# Shaping a nanobody against acyl carrier protein

The target was acyl carrier protein from Bacillota: MSMFDRIVEYASRQLEIPAEEITRDTTFESLGVDSLDIVEMTMDFEAELGVELDMEGAKISTFGELADYIDERLS

The starting binder was a nanobody (VHH): QLQLVESGGGLVQAGGSMRLSCAASGSTDDYITGWHRQAPGKQRELVAAIRDERTYYDDSVKGRFTISRDNTKNTVYLQMNSLKVEDTAVYYCARKFEEYGRIYAYWGQGTQVTVSS

Modelled complex:
């Protein structure tokens, strides 16, 4: 399962966003996903994946950007 | 029902300190707590968040603000040091709680923080 697929699954389950509304270019803002939701999601992935996801300085606006960021930290 | 009670706001001189409190009545379990602020004419922004022992801070407040939690009082605090005029805003706490397998999000009414020069 790709990181993007994991993020979409999380959003569907935890934020109740239909998976079909989410593409890699979909912005968090366009779906009403606020900063607290994003912080919570990254904390959950840090715990699940056993990595530190330091979002400081990163400019992440879309689901695809978040997926790519996390993949870089896992490689 | 669950209610969030915010306290601690007010007027403070630049360079000063202030502590905000966000106490929840009812359930003691929660998911994540965030402090947000909204200055006149600006969008509401997340300032700090805490879940368990993990914390998040916006770059504009890192090193000056500290978020903490007292589980015995079901209260989250925001300690604000070295306050600047640009910190002037209405501060809102938001908490997510899990009850009976469902997750709920609650917002306080907000507390005004005014930093004078």
């Amino acid at each position: 399962m790709s990181m993007f697929d994991r993020i979409v699954e999380y959003a569907s389950r935890q934020l109740e966003i239909p998976a079909e509304e989410i593409t890699r270019d979909t912005t968090f803002e366009s779906l009403g996903v606020d900063s607290l939701d994003i912080v919570e999601m990254t904390m959950d992935f840090e715990a699940e994946l056993g990595v530190e996801l330091d979002m400081e300085g990163a400019k992440i606006s879309t689901f695809g950007e978040l997926a790519d960021y996390i993949d870089e930290r896992l490689s | 029902q669950l209610q969030l009670v915010e306290s601690g706001g007010g007027l403070v001189q630049a360079g000063g300190s202030m502590r905000l409190s966000c106490a929840a009545s009812g359930s003691t379990d929660d998911y994540i707590t965030g402090w947000h602020r909204q200055a006149p004419g600006k969008q509401r922004e997340l300032v700090a968040a805490i879940r368990d022992e993990r914390t998040y801070y916006d770059d504009s407040v890192k090193g000056r603000f500290t978020i903490s939690r007292d589980n015995t009082k079901n209260t989250v605090y925001l300690q604000m040091n070295s306050l600047k005029v640009e910190d002037t805003a209405v501060y809102y706490c938001a908490r997510k709680f899990e009850e009976y397998g469902r997750i709920y999000a609650y917002w306080g009414q907000g507390t005004q923080v005014t930093v004078s020069s």

The site centred on a target helix where hydrophobic Leu36, Val39 and Met43 lay among acidic Asp37, Glu40, Asp44 and Glu46, flanked by the stretches around Gln14 and Glu56. Residues are numbered sequentially along each chain, not by an antibody scheme. All structures and binding changes were computed, not measured.

## CDR1 and CDR2 over the central helix

The first design carried R54D in CDR2. Arg54 had formed a salt bridge with target Glu46, rested against Met43 and Ala47, and hydrogen-bonded to the Met43 backbone. The predicted effect on binding was neutral, so the starting design remained the running best. Asp54 kept only the packing against Met43, suggesting that arginine's polar contacts added little net benefit.

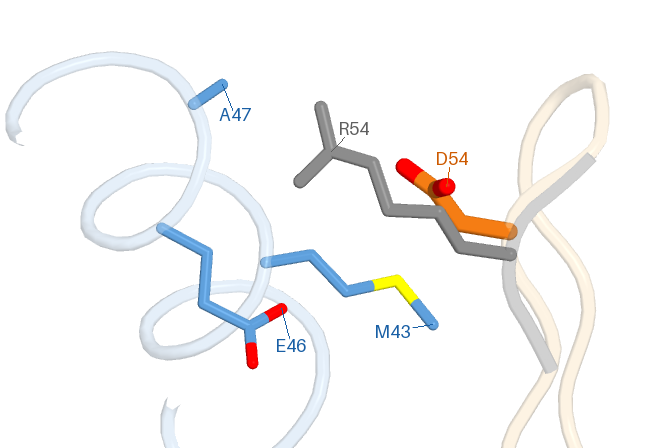
R54D near target Met43, Glu46 and Ala47, with the old side chain gray, the new one orange and target residues blue. Dashes in these pictures mark polar contacts in a single prediction; the text follows the consensus of the predictions, so the two can differ.

I32R changed a CDR1 isoleucine that lay against target Leu36, Val39 and Glu40. This was likely a far poorer binder than the running best. No reliable pose emerged, but a long, charged side chain plausibly suited that largely hydrophobic spot badly.

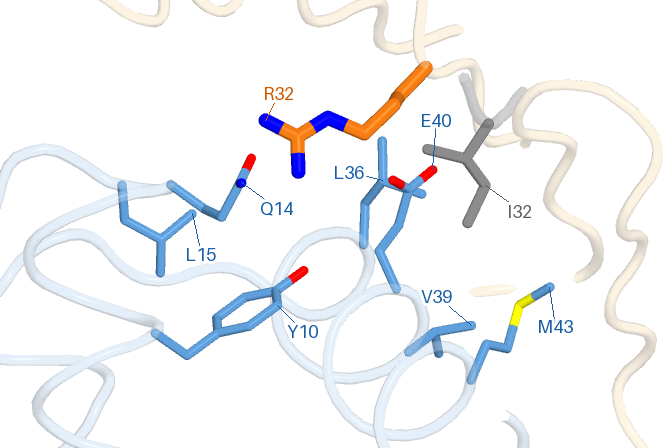
I32R with nearby target residues, including Leu36, Val39, Glu40 and Met43.

When I32K put lysine at the same contact, the computed verdict was severe impairment. The binder again could not be placed with confidence. The chance to pair with target Glu40 apparently did not make up for losing isoleucine.

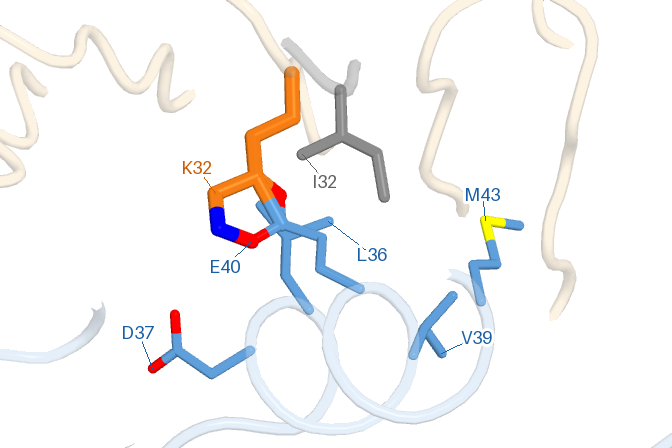
I32K with target Leu36, Asp37, Val39, Glu40 and Met43.

G34V added a side chain where a CDR1 glycine had grazed target Leu36. This design was predicted to bind about as strongly as the running best and was not kept. Val34 met target Leu36 and Val39, and binder His36 gained a hydrogen bond to target Ser35, but binder Leu46 lost its packing against Leu36. These and other gains and losses may have cancelled.

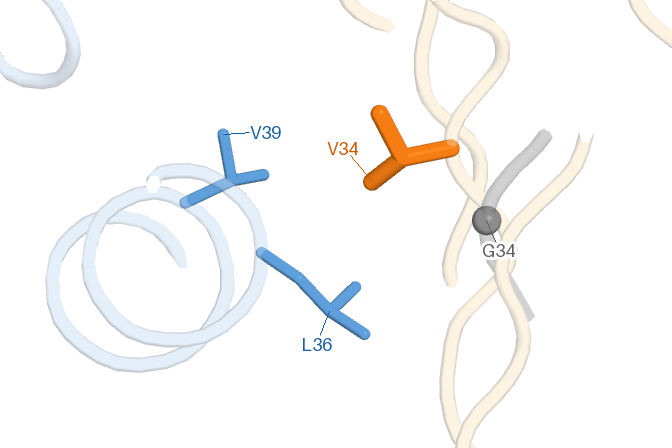
G34V with target Leu36 and Val39.

Y56K replaced a CDR2 tyrosine that leaned on target Val39. Its modelled effect was neutral, and tyrosine stayed. The binder adopted a different pose, in which Lys56 touched target Glu40 and Met43 and formed a salt bridge with Asp44, seemingly trading one arrangement for a comparable one.

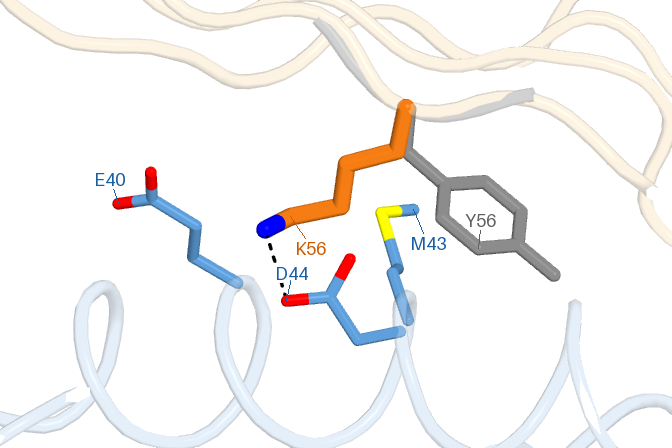
Y56K with target Glu40, Met43 and Asp44, the old binder laid onto the new pose.

I32E placed an acid where isoleucine met target Leu36, Val39 and Glu40. The result was expected to be a much poorer binder, and it had no trustworthy pose. Burying a negative charge beside Glu40 was probably costly.

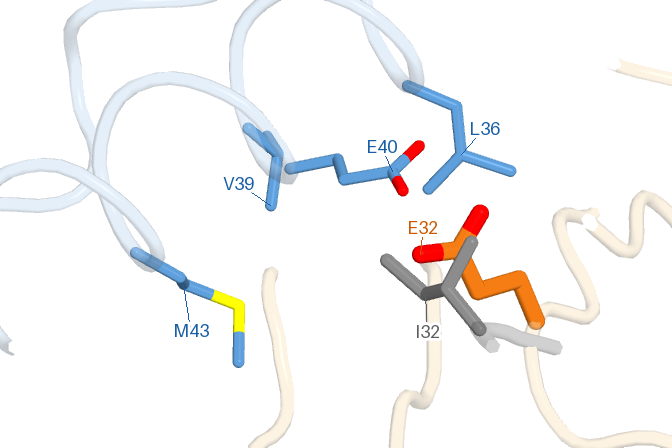
I32E with target Leu36, Val39, Glu40 and Met43.

With I32F, an aromatic ring replaced that same isoleucine, and the predicted verdict was impairment, though milder than with the charged residues. The pose was uncertain here too. Together, these mutations suggested that the position needed both hydrophobicity and a compact shape, and Ile32 was retained.

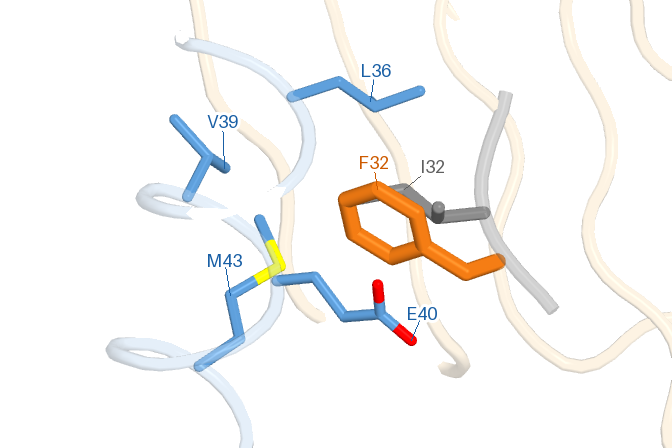
I32F with target Leu36, Val39, Glu40 and Met43.

## CDR3 and CDR1 around target Glu40

K96A shortened a CDR3 lysine that formed salt bridges with target Asp37 and Glu40. This design was computed to bind far more weakly than the running best. It yielded no dependable pose, but alanine's inability to pair with either acid was a likely cause.

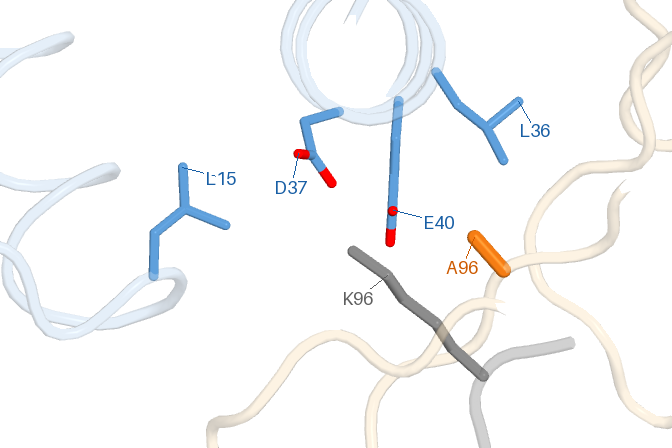
K96A with target Leu15, Leu36, Asp37 and Glu40.

Y31L altered a CDR1 tyrosine that only brushed target Gln14 and Glu40. The predicted effect was neutral, and the mutation was dropped. Leu31 made no lasting target contact, so those light touches seemed dispensable in this design.

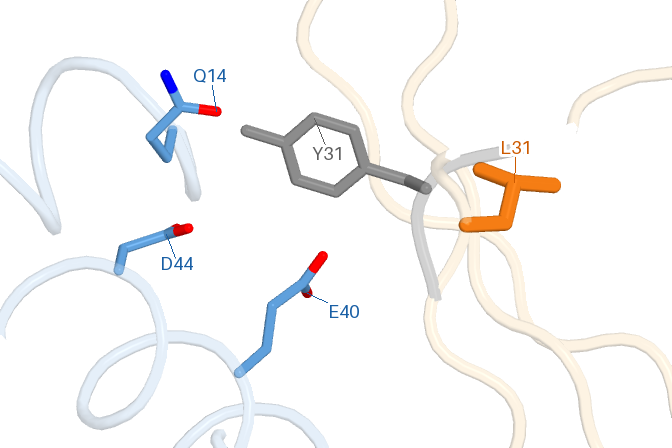
Y31L with target Gln14, Glu40 and Asp44.

E98H replaced a CDR3 glutamate that had no stable contact with the target. Predicted to be a far better binder, this design became the running best. His98 packed against target Gln14 and Glu40, hydrogen-bonding to the Gln14 backbone and to Glu40. Binder Lys96 also gained a salt bridge with target Asp34, and binder Asp59 a hydrogen bond to the backbone of target Gly57. The benefit probably came both from adding contacts and from removing a negative charge near an acidic surface.

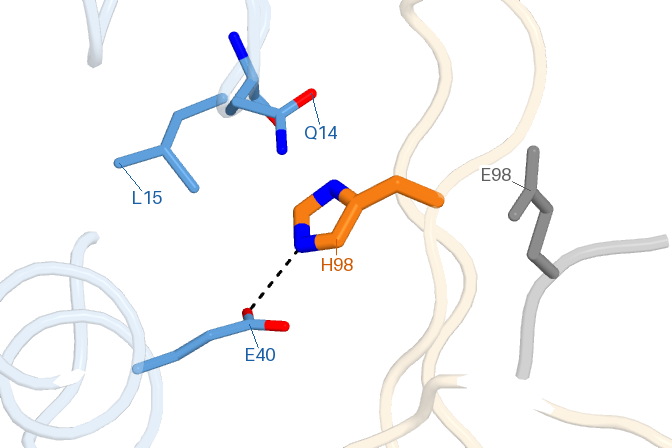
E98H with target Gln14, Leu15 and Glu40, the old binder laid onto the new pose.

## CDR2 beside target Met43 and Asp44

When T55E was introduced at a threonine that skimmed target Met43, the computed verdict was no change, and threonine stayed. Glu55 touched Met43 just as lightly, as might be expected of a peripheral position.

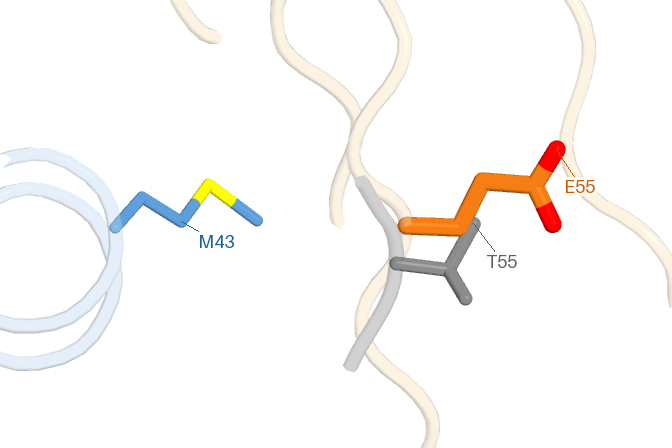
T55E with target Met43.

R51K exchanged an arginine that, in the running best, formed salt bridges with target Glu40 and Asp44. This design was predicted to bind more strongly and was carried forward. Lys51 kept both bridges and also packed against Glu40, although binder Asp59 lost its bond to target Gly57. Lysine's smaller charged group may have fitted better between the acids.

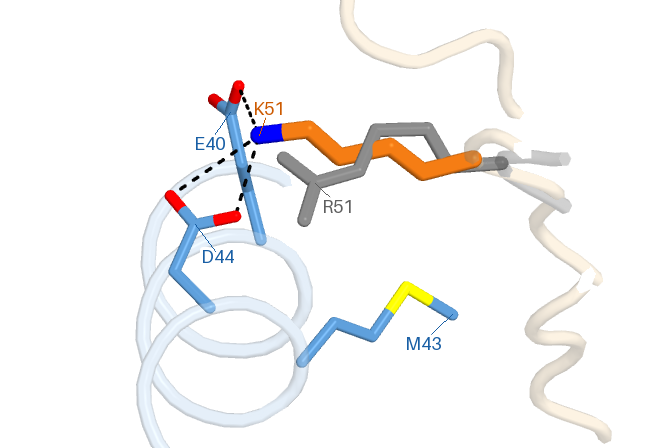
R51K with target Glu40, Met43 and Asp44.

K51S then put serine in place of that lysine between target Glu40 and Asp44. The modelled effect was strongly negative. Ser51 made only glancing contact with target Met43, and both bridges vanished. Binder Arg54 picked up a bridge to Asp44, which apparently could not compensate.

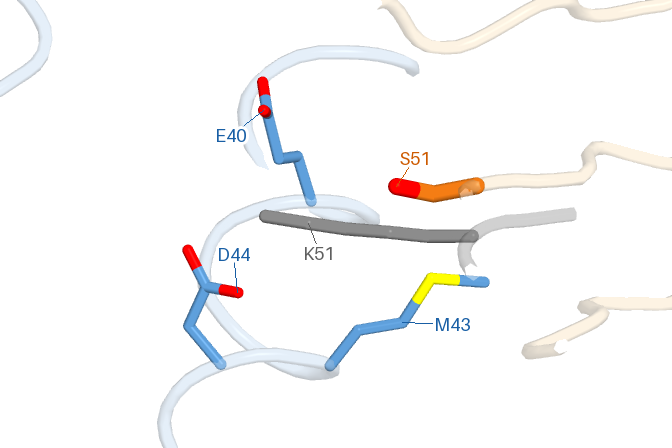
K51S with target Glu40, Met43 and Asp44.

## Across the three binding loops

F97I changed a CDR3 phenylalanine with no persistent target contact. This was likely a better binder, and it became the running best, retaining His98 and Lys51. Ile97 did not engage the target either, so the contacts did not explain the gain.

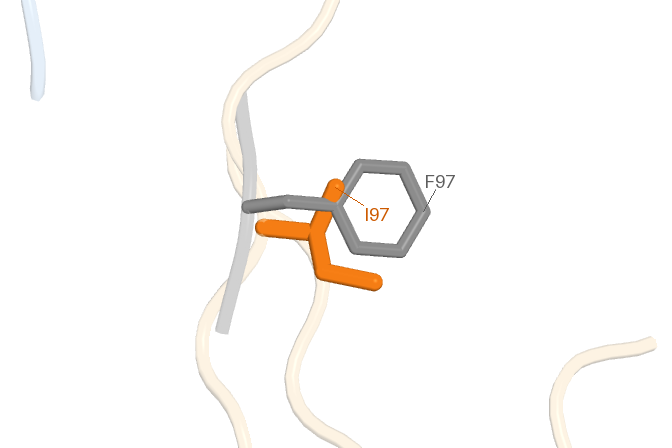
F97I, with no target residue close enough to draw.

When Y31K replaced the CDR1 tyrosine, which now grazed only target Glu40, the predicted verdict was severe impairment. Lys31 found no steady partner, and binder His98 lost its hydrogen bond and packing with Glu40. Since leucine had been tolerated before His98 was present, the harm may have come indirectly, through disturbing that histidine.

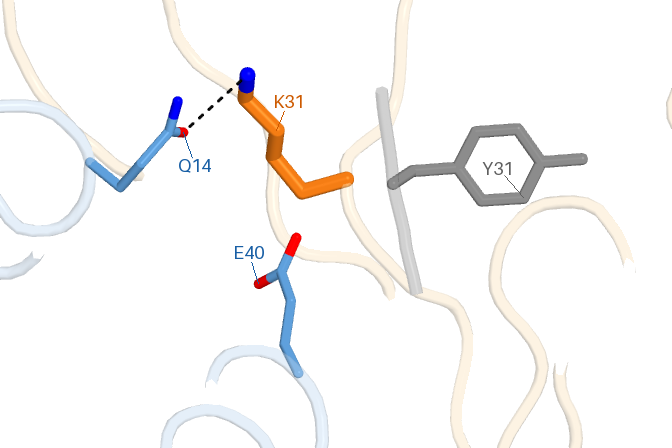
Y31K with target Gln14 and Glu40.

K51R returned arginine to the position where lysine packed against target Glu40 and bridged it and Asp44. This design was computed to bind more weakly than the running best. Both bridges survived, but the packing went, as did a salt bridge between binder Arg102 and target Glu16. Shape seemed to matter alongside charge.

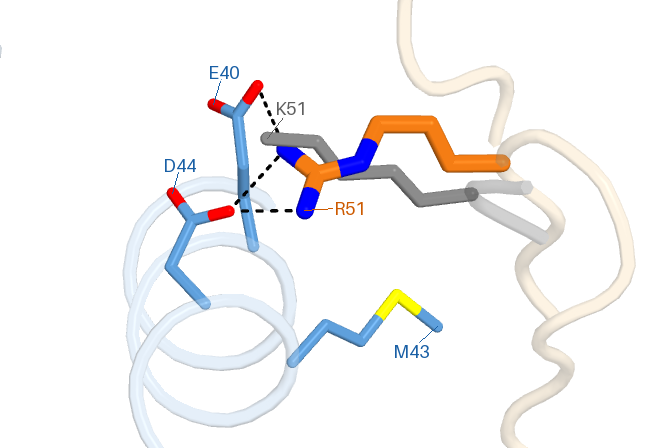
K51R with target Glu40, Met43 and Asp44.

K96D reversed the charge of the CDR3 lysine, by now paired with target Asp34 and Asp37 and resting on Leu36. The predicted effect was strongly negative. Asp96 still touched Leu36 but sat close to Asp37, probably turning attraction into repulsion.

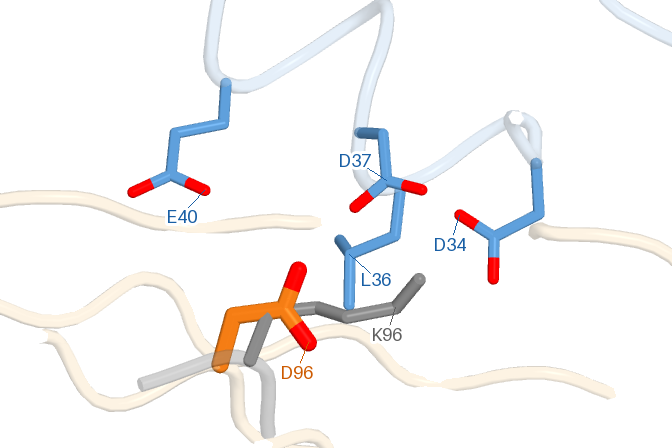
K96D with target Asp34, Leu36, Asp37 and Glu40.

H98E put glutamate back where histidine bonded to target Gln14 and Glu40. This was expected to be a far poorer binder than the running best. Glu98 held no target contact, and binder Ile103 lost its packing against target Leu15 and its backbone hydrogen bond to Glu16. The histidine thus appeared to help seat more of CDR3.

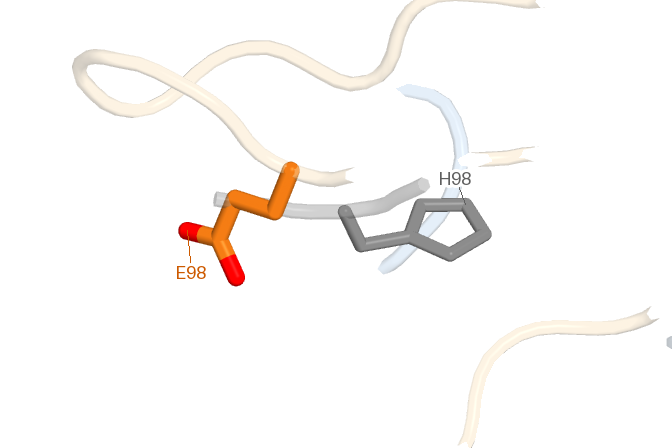
H98E, the old binder laid onto the new pose, with no target residue close enough to draw.

With Y31W, a larger ring replaced the tyrosine at the edge of target Glu40. The computed verdict was no change, and tyrosine stayed. Trp31 made the same faint contact, suggesting that either aromatic residue would serve.

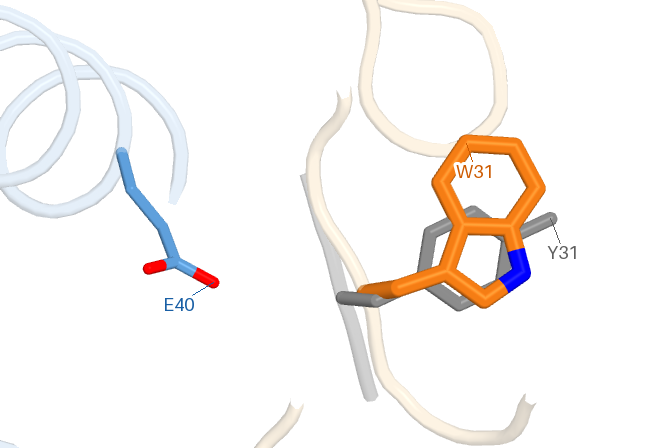
Y31W with target Glu40.

## The whole interface

The best design overall combined R51K, F97I and E98H. Its interface was confidently modelled, and it was predicted to bind far more strongly than the starting nanobody.

Its sequence was: QLQLVESGGGLVQAGGSMRLSCAASGSTDDYITGWHRQAPGKQRELVAAIKDERTYYDDSVKGRFTISRDNTKNTVYLQMNSLKVEDTAVYYCARKIHEYGRIYAYWGQGTQVTVSS

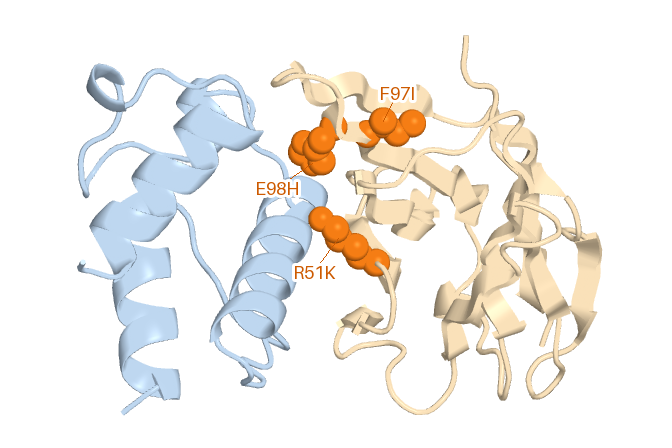
The final complex, with the target pale blue, the binder pale orange and the side chains changed from the start as orange spheres.

The predictions favored a compact hydrophobic contact surrounded by partners for the target's acids. In the binder, that meant Ile32 against target Leu36 and Val39, Lys96 paired with target Asp34 and Asp37, and Lys51, in preference to arginine, bridging target Glu40 and Asp44. They also favored binder His98, hydrogen-bonded to target Gln14 and Glu40, and isoleucine over phenylalanine at binder position 97.

Binder positions 34, 54, 55 and 56 each tolerated the one substitution tried. The changes to avoid in the binder, according to the predictions, were charge or an aromatic ring at 32, loss of positive charge at 51 or 96, glutamate at 98 and lysine at 31. Even on this acidic target, positive charge appeared useful only where it could reach an acid without displacing other contacts.